# Designing a minibinder for a DUF427 protein

The target is a DUF427 domain-containing protein from an unclassified Marinomonas.

Target sequence: MLKKAPGFIDNPLHKIVITPSNTTAKVSYEGHVIAMSSHLLILDEAGLSKVVYIPVKDIKMSLLAENQHKTYCPYKGHASYWSLMLEKKTIENLAWGYKSPFLECESLINHLAFYQNKVEIELIG

Starting binder sequence: MEKLSLAEYEEIARLFEEGKDAEGVALLEERIGAFLRAVEALPDDDPPADHWRSNPDYPYEVLEKIRENPELAPSYLFLLRYPP

Computed backbone of the complex, before any changes:
């Protein structure tokens, strides 16, 4: 059972809206395709720039390795981080996700987001 | 590297509560600039610094939201304490 986010007690006007999208997202790094999906979640937090979340089933998880870095958001929960493992280089912490998000963000389960300055994210259609 | 401390958030929030919006914006902008410069000086293998290096525009987006809605400044300042 997912817990309610405590952050909304301190900031009840804080808004997170998560909306499904059928736009196709292609995530790549130097020509290596990491993910491709038409089943996106678009996170709009407090009117700030939107974040694209991609279902894990559409991500080449064999290219990624989870590390020990964790962060905490009082609205979304504890985030885990993944690095891209290429033959001769590692791109650290290029993706994050919430394994057990707070209830208000439960749809983020089994989705990852990517840092736009570490990967190329192309939206098609 | 630490984000803005709780005392710094309270000081900035108080300026907005007192109607000193220009001073609040100026102090916040100064603190964001100083914070990001300090982050750039940290080692490449520091994950908290890596987050802010990967989102250099985000604190300024928060600043712009505060500029548009100064009455909500404390709520927006809260976001600067927590990565994604």
């Amino acid at each position: 059972m997912l817990k309610k986010a405590p952050g909304f007690i301190d900031n009840p006007l804080h808004k997170i809206v998560i909306t499904p999208s059928n736009t196709t997202a292609k995530v790549s790094y130097e020509g290596h395709v990491i993910a491709m999906s038409s089943h996106l979640l678009i996170l709009d937090e407090a009117g700030l720039s939107k974040v694209v979340y991609i279902p894990v089933k559409d991500i080449k998880m064999s290219l990624l390795a989870e590390n020990q870095h964790k962060t905490y958001c009082p609205y979304k929960g504890h985030a885990s981080y993944w690095s891209l493992m290429l033959e001769k280089k590692t791109i650290e912490n290029l993706a994050w996700g919430y394994k057990s998000p707070f209830l208000e963000c439960e749809s983020l389960i089994n989705h990852l987001a990517f840092y736009q300055n570490k990967v190329e994210i192309e939206l098609i259609g | 590297m630490e984000k803005l401390s709780l005392a710094e958030y309270e000081e900035i929030a108080r300026l907005f509560e007192e109607g000193k919006d220009a001073e609040g914006v100026a102090l916040l902008e100064e603190r964001i600039g100083a914070f990001l410069r300090a982050v750039e000086a940290l080692p490449d293998d520091d994950p908290p610094a890596d987050h802010w290096r990967s989102n250099p525009d985000y604190p300024y987006e928060v600043l712009e939201k505060i500029r548009e809605n100064p009455e909500l400044a404390p709520s927006y300042l809260f976001l600067l304490r927590y990565p994604p």

All structures and binding effects here are computed predictions, not experimental findings.

## 1. H51K/Y76T/F78T

Q: Could H51K/Y76T/F78T boost the binder's affinity?

A: No, predicted binding falls. In the starting design, our baseline, binder H51 hydrogen-bonds to target Y115. On the binder's helix 4, Y76 hydrogen-bonds to target A46's backbone and F78 rests against target N11 and Y75. The variant replaces all these rings and cannot be placed reliably, leaving the culprit unknown.

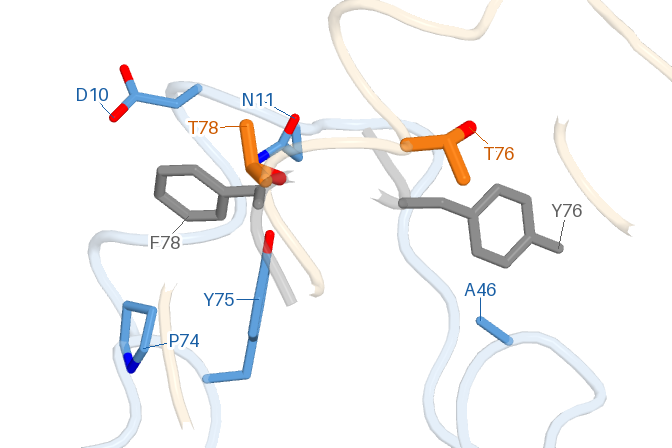
F78T and Y76T near target N11, A46 and Y75, with old side chains gray, new ones orange and target residues blue. These views use one predicted model apiece and draw its polar contacts as dashes; some don't hold up in repeat predictions, and the text doesn't count them.

## 2. E61Q/S75G

Q: Does E61Q/S75G weaken or strengthen the association?

A: It is predicted to weaken it. Binder E61, on helix 3, hydrogen-bonds to target S49, while binder S75 only grazes target N11. Glutamine removes a charge and glycine may destabilize helix 4, but no dependable pose emerges to test either idea.

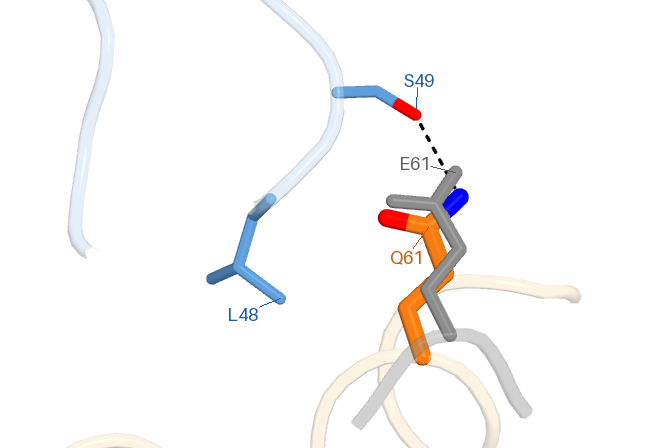
E61Q beside target L48 and S49.

## 3. S54A/S75K

Q: Would you expect S54A/S75K to loosen the binder's hold?

A: Yes, the modelled hold loosens sharply. The binder's loop residue S54 lies against target Y115, and its S75 sits by target N11. A long, charged lysine may fit poorly there, though the variant's placement is too uncertain to say.

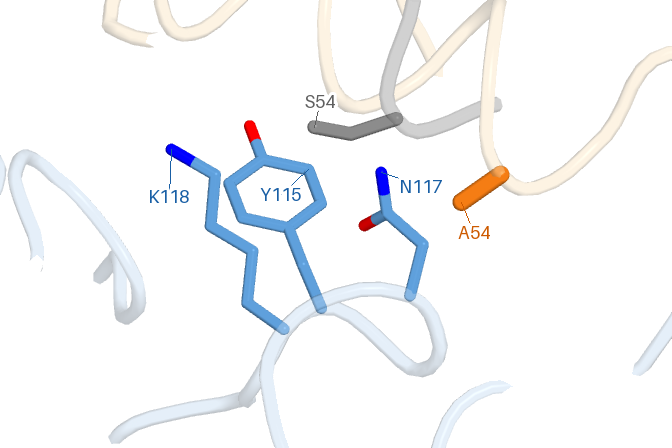
S54A near target Y115, N117 and K118.

## 4. P74S/F78V

Q: Is binding preserved in P74S/F78V?

A: It is predicted to be preserved and improved. On helix 4, binder P74 has no lasting contact, whereas serine's hydroxyl offers a polar group, and S74 hydrogen-bonds to target N11. Binder V78 packs against target P74 and Y75, and binder S75 gains a backbone hydrogen bond to target N11. Together the mutations may seat the helix better. This becomes the baseline.

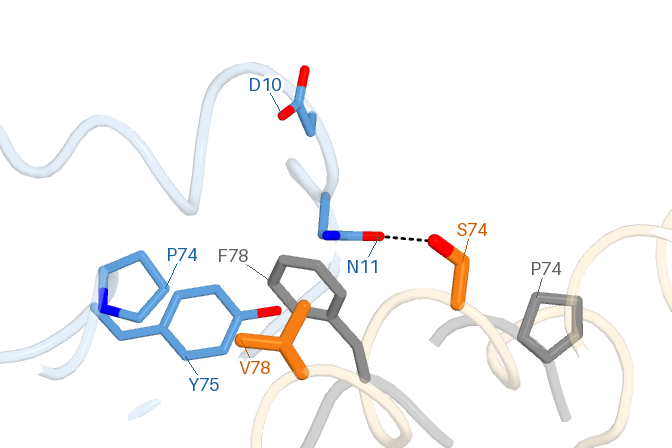
F78V and P74S near target N11, P74 and Y75.

## 5. L72K/P84A

Q: Could L72K/P84A boost binding?

A: No, predicted binding drops greatly. The binder's loop residue L72 packs against target L13, a contact lysine loses. At the binder's tail, alanine keeps P84's backbone hydrogen bond to target Y98 but leaves target W96. Lost nonpolar packing at either site could explain the drop.

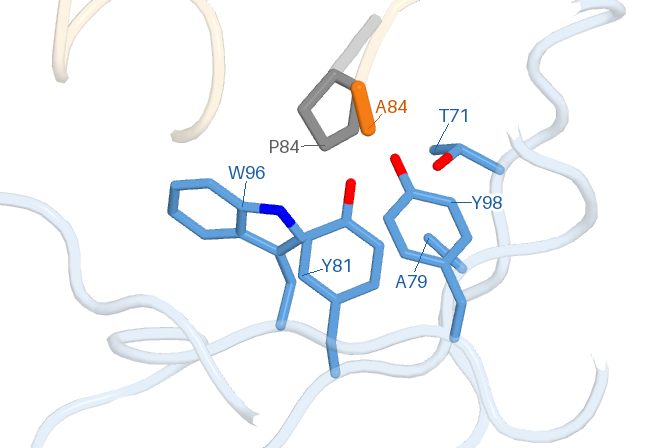
P84A near target W96 and Y98.

## 6. E17R/Y58F

Q: Does E17R/Y58F weaken or strengthen the association?

A: It strengthens the predicted association. Binder position 17, on helix 1, makes no steady contact either way. On helix 3, F58 packs against target L48 as tyrosine did, and binder Y76 now joins it. Dropping the hydroxyl may suit that greasy neighbour, though the charge reversal could also contribute. Both mutations enter the baseline.

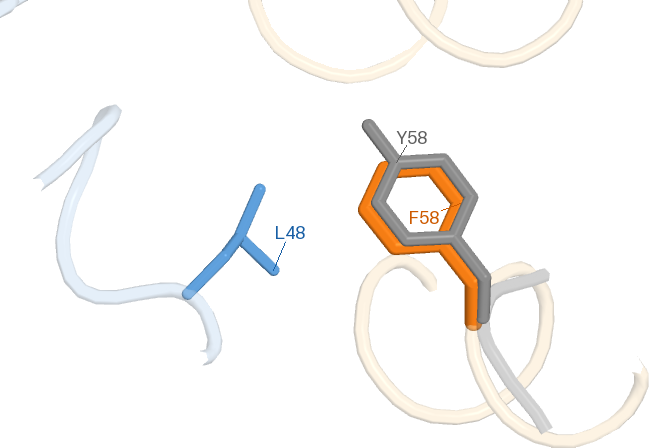
Y58F beside target L48.

## 7. S75Y/Y82N

Q: Would you expect S75Y/Y82N to loosen the hold?

A: Yes, severely in the model. Binder S75 makes backbone hydrogen bonds with target N11 and Y75, and binder Y82, in the tail, covers target Y72 and P74. No credible pose results, perhaps because tyrosine crowds the first site or asparagine cannot cover the second.

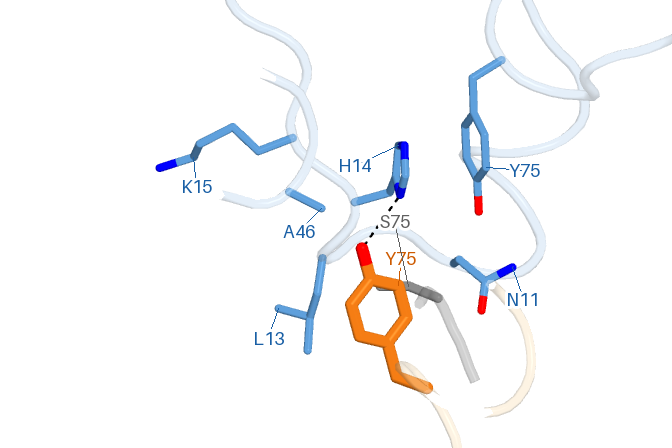
S75Y near target N11, H14 and Y75.

## 8. L36F/S54A/P59A

Q: Is binding preserved in L36F/S54A/P59A?

A: Yes, and it is predicted to improve. Binder positions 36 and 59, on helices 2 and 3, stay out of steady contact. A54 still packs against target Y115, and its hydrogen bond to target N117 now involves backbone. The loop's contacts shift: binder A49 replaces P47 and P48 against target H69, and binder D50 loses its salt bridge to target K118.

No single mutation can take the credit, but S54A is evidently tolerated here, which casts suspicion on S75K in variant 3. This is the new baseline.

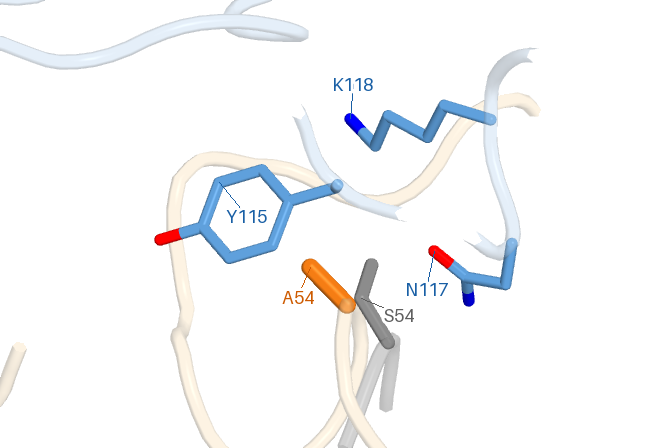
S54A near target Y115, N117 and K118.

## 9. A54Y/Y82W

Q: Could A54Y/Y82W boost affinity?

A: No, predicted affinity drops steeply. Binder Y54 loses alanine's contacts with target Y115 and N117, suggesting too little room for a ring. Binder W82 reaches target Y72 as well as P74, but binder P84 lets go of target K76 and A79.

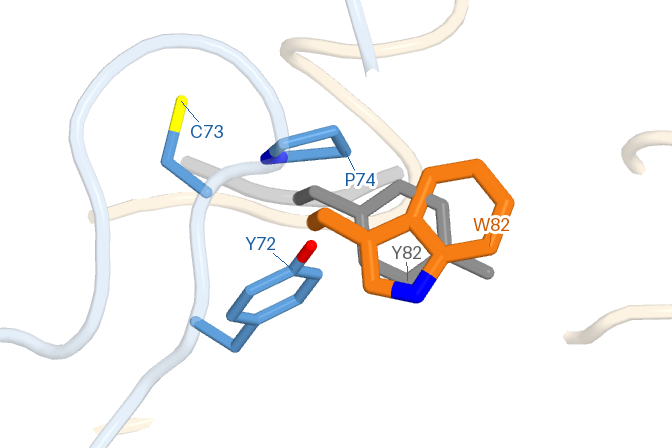
Y82W beside target Y72, C73 and P74.

## 10. F58T/L79A

Q: Does F58T/L79A weaken or strengthen the association?

A: It weakens it in the model. Binder F58 by now only brushes target L48, and threonine loses touch. Binder L79, on helix 4, packs against target H14, E45 and Y75, which alanine no longer reaches. The binder shifts and loses its H51 hydrogen bond to target Y115, possibly because leucine's bulk held it in register.

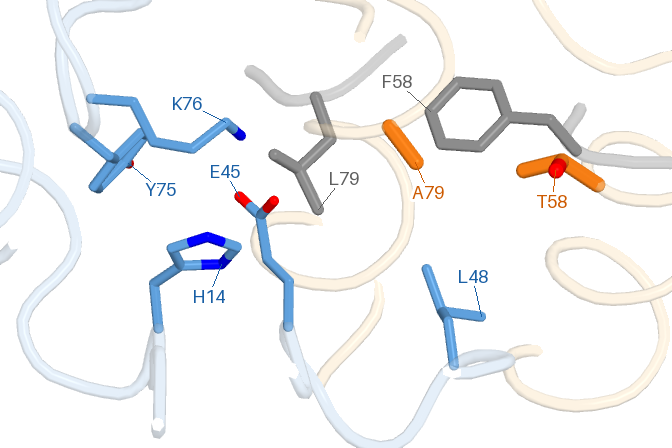
L79A and F58T near target H14, E45, L48 and Y75.

## 11. F58L/V62L

Q: Would you expect F58L/V62L to loosen the hold?

A: Yes, the computed hold is much looser. Both of the binder's new helix 3 leucines pack against target L48, as V62 already did, while binder A49 stops packing on target H69. These contacts do not explain so large a loss.

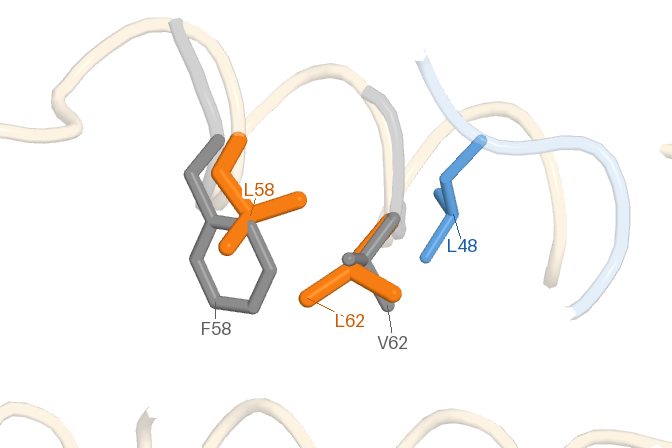
V62L and F58L beside target L48.

## 12. S75L/V78N

Q: Is binding preserved in S75L/V78N?

A: No, a large reduction is predicted. Binder L75 packs against target L13 and H14 but gives up serine's hydrogen bonds to target N11, H14 and Y75. Polar N78 on the binder loses valine's snug contact with target P74 and Y75, and binder S74 releases target N11. Helix 4 seems to need its polar and nonpolar groups the other way round.

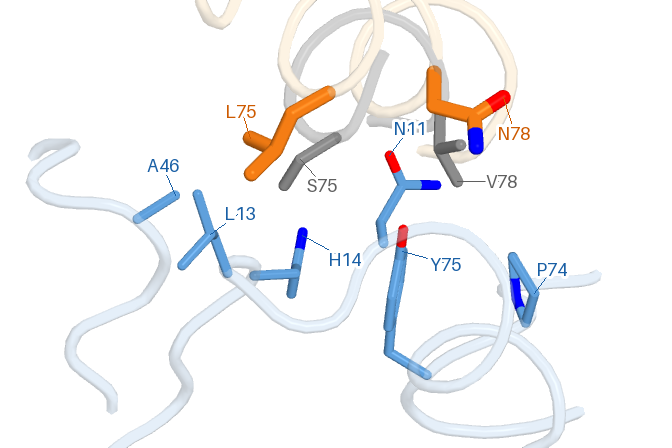
S75L and V78N near target N11, H14, P74 and Y75.

## 13. P47R/N55V/V78R

Q: Could P47R/N55V/V78R boost binding?

A: No, binding is expected to fall far. In the binder's loop, P47 skims target E92 and K118, and N55 lies against target Y115. Arginine at binder position 78 brings length and charge to where valine meets the rings of target P74 and Y75. That is a plausible mismatch, but the pose is unresolved.

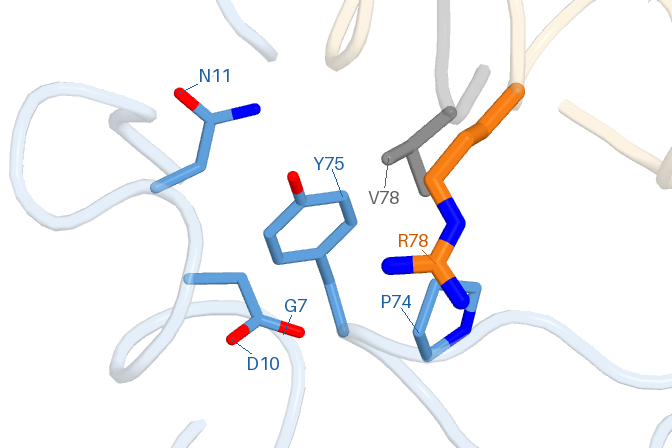
V78R near target N11, P74 and Y75.

## 14. H51T/E61T

Q: Does H51T/E61T weaken or strengthen the association?

A: The prediction is that it weakens it. Binder T51 loses histidine's packing and hydrogen bond with target Y115. Binder T61 still touches target L48 but drops glutamate's hydrogen bonds to target S49. Threonine is probably too short at both sites.

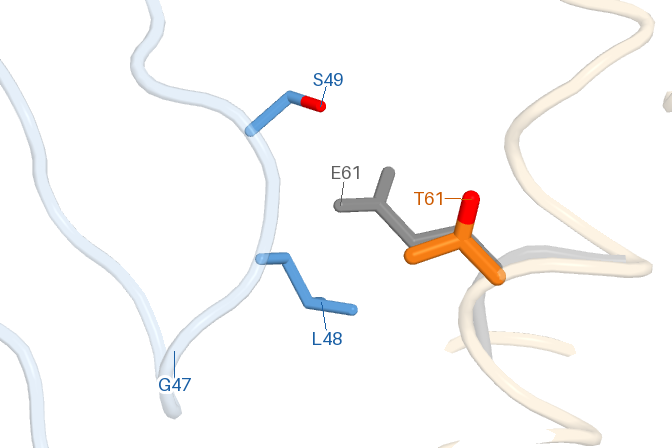
E61T near target G47, L48 and S49.

## 15. H51E/S74P

Q: Would you expect H51E/S74P to loosen the hold?

A: Yes, the predicted hold loosens. Binder E51 trades target Y115 for hydrogen bonds to target H69 and Y81. Restoring proline at binder position 74 removes the hydrogen bond to target N11. The new bonds apparently do not repay these losses.

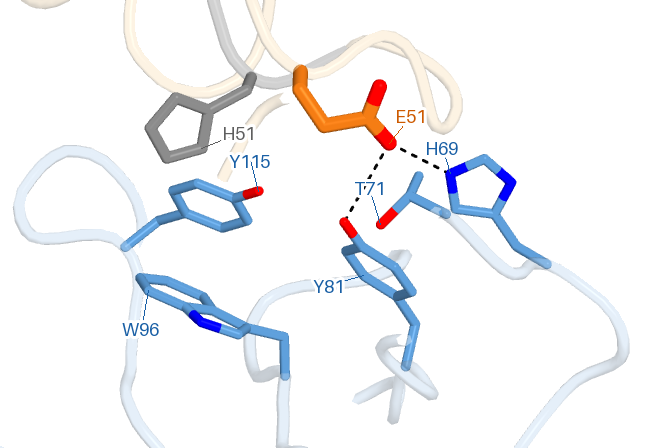
H51E near target H69, Y81 and Y115.

## 16. K65E/L79Y

Q: Is binding preserved in K65E/L79Y?

A: No, modelled binding is much reduced. Binder K65, on helix 3, hydrogen-bonds to target G47's backbone, and glutamate cannot donate such a bond. Tyrosine may also overfill binder L79's place by target H14, E45 and Y75. Without a trustworthy pose, both remain inferences.

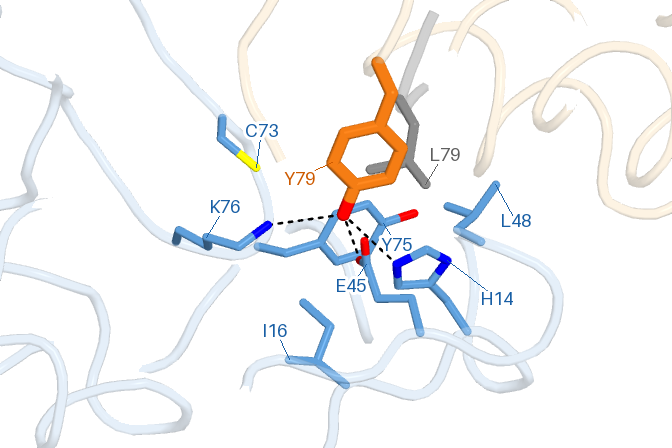
L79Y near target H14, E45 and Y75.

## 17. E61F/Y82S

Q: Could E61F/Y82S boost affinity?

A: No, computed affinity falls sharply. Phenylalanine cannot make binder E61's hydrogen bonds to target S49, and serine removes the binder ring that lies against target P74. Either could matter, as the variant finds no convincing placement.

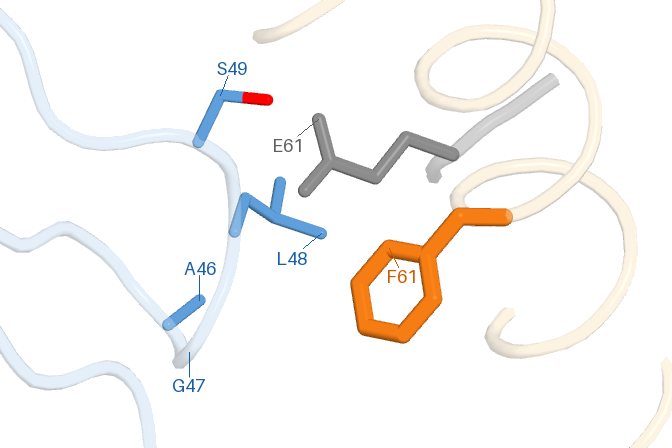
E61F near target G47, L48 and S49.

## What this target wants

The best design is variant 8, which carries E17R/L36F/S54A/Y58F/P59A/P74S/F78V. It is predicted to bind far better than the start, with a confidently modelled interface.

Final binder sequence: MEKLSLAEYEEIARLFREGKDAEGVALLEERIGAFFRAVEALPDDDPPADHWRANPDFAYEVLEKIRENPELASSYLVLLRYPP

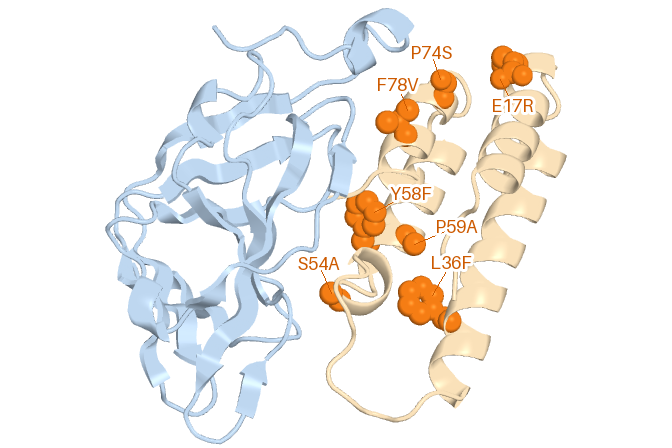
The final complex, with the target pale blue, the binder pale orange and side chains changed from the start as orange spheres.

Every variant combines mutations, so preferences at single positions are inferred. On the binder's helix 4, the predictions favor small polar serines at 74 and 75, facing target N11 and H14. They favor compact, nonpolar V78 against target P74 and Y75, with medium-sized L79 beside it and Y76 bonding to target A46's backbone.

On helix 3, they favor the acceptor E61 for target S49, the donor K65 for target G47, and nonpolar F58 and V62 near target L48. In the binder's loops, they favor H51 and a small residue at 54 against target Y115, A49 against target H69, and L72 against target L13. The binder's tail does best with Y82 on target P74 and P84 on target W96.

The predictions discourage bulk at binder positions 54 and 75, polar or charged side chains at 78, a much smaller or larger residue at 79, and giving up the hydrogen bonds at 51, 61 and 65.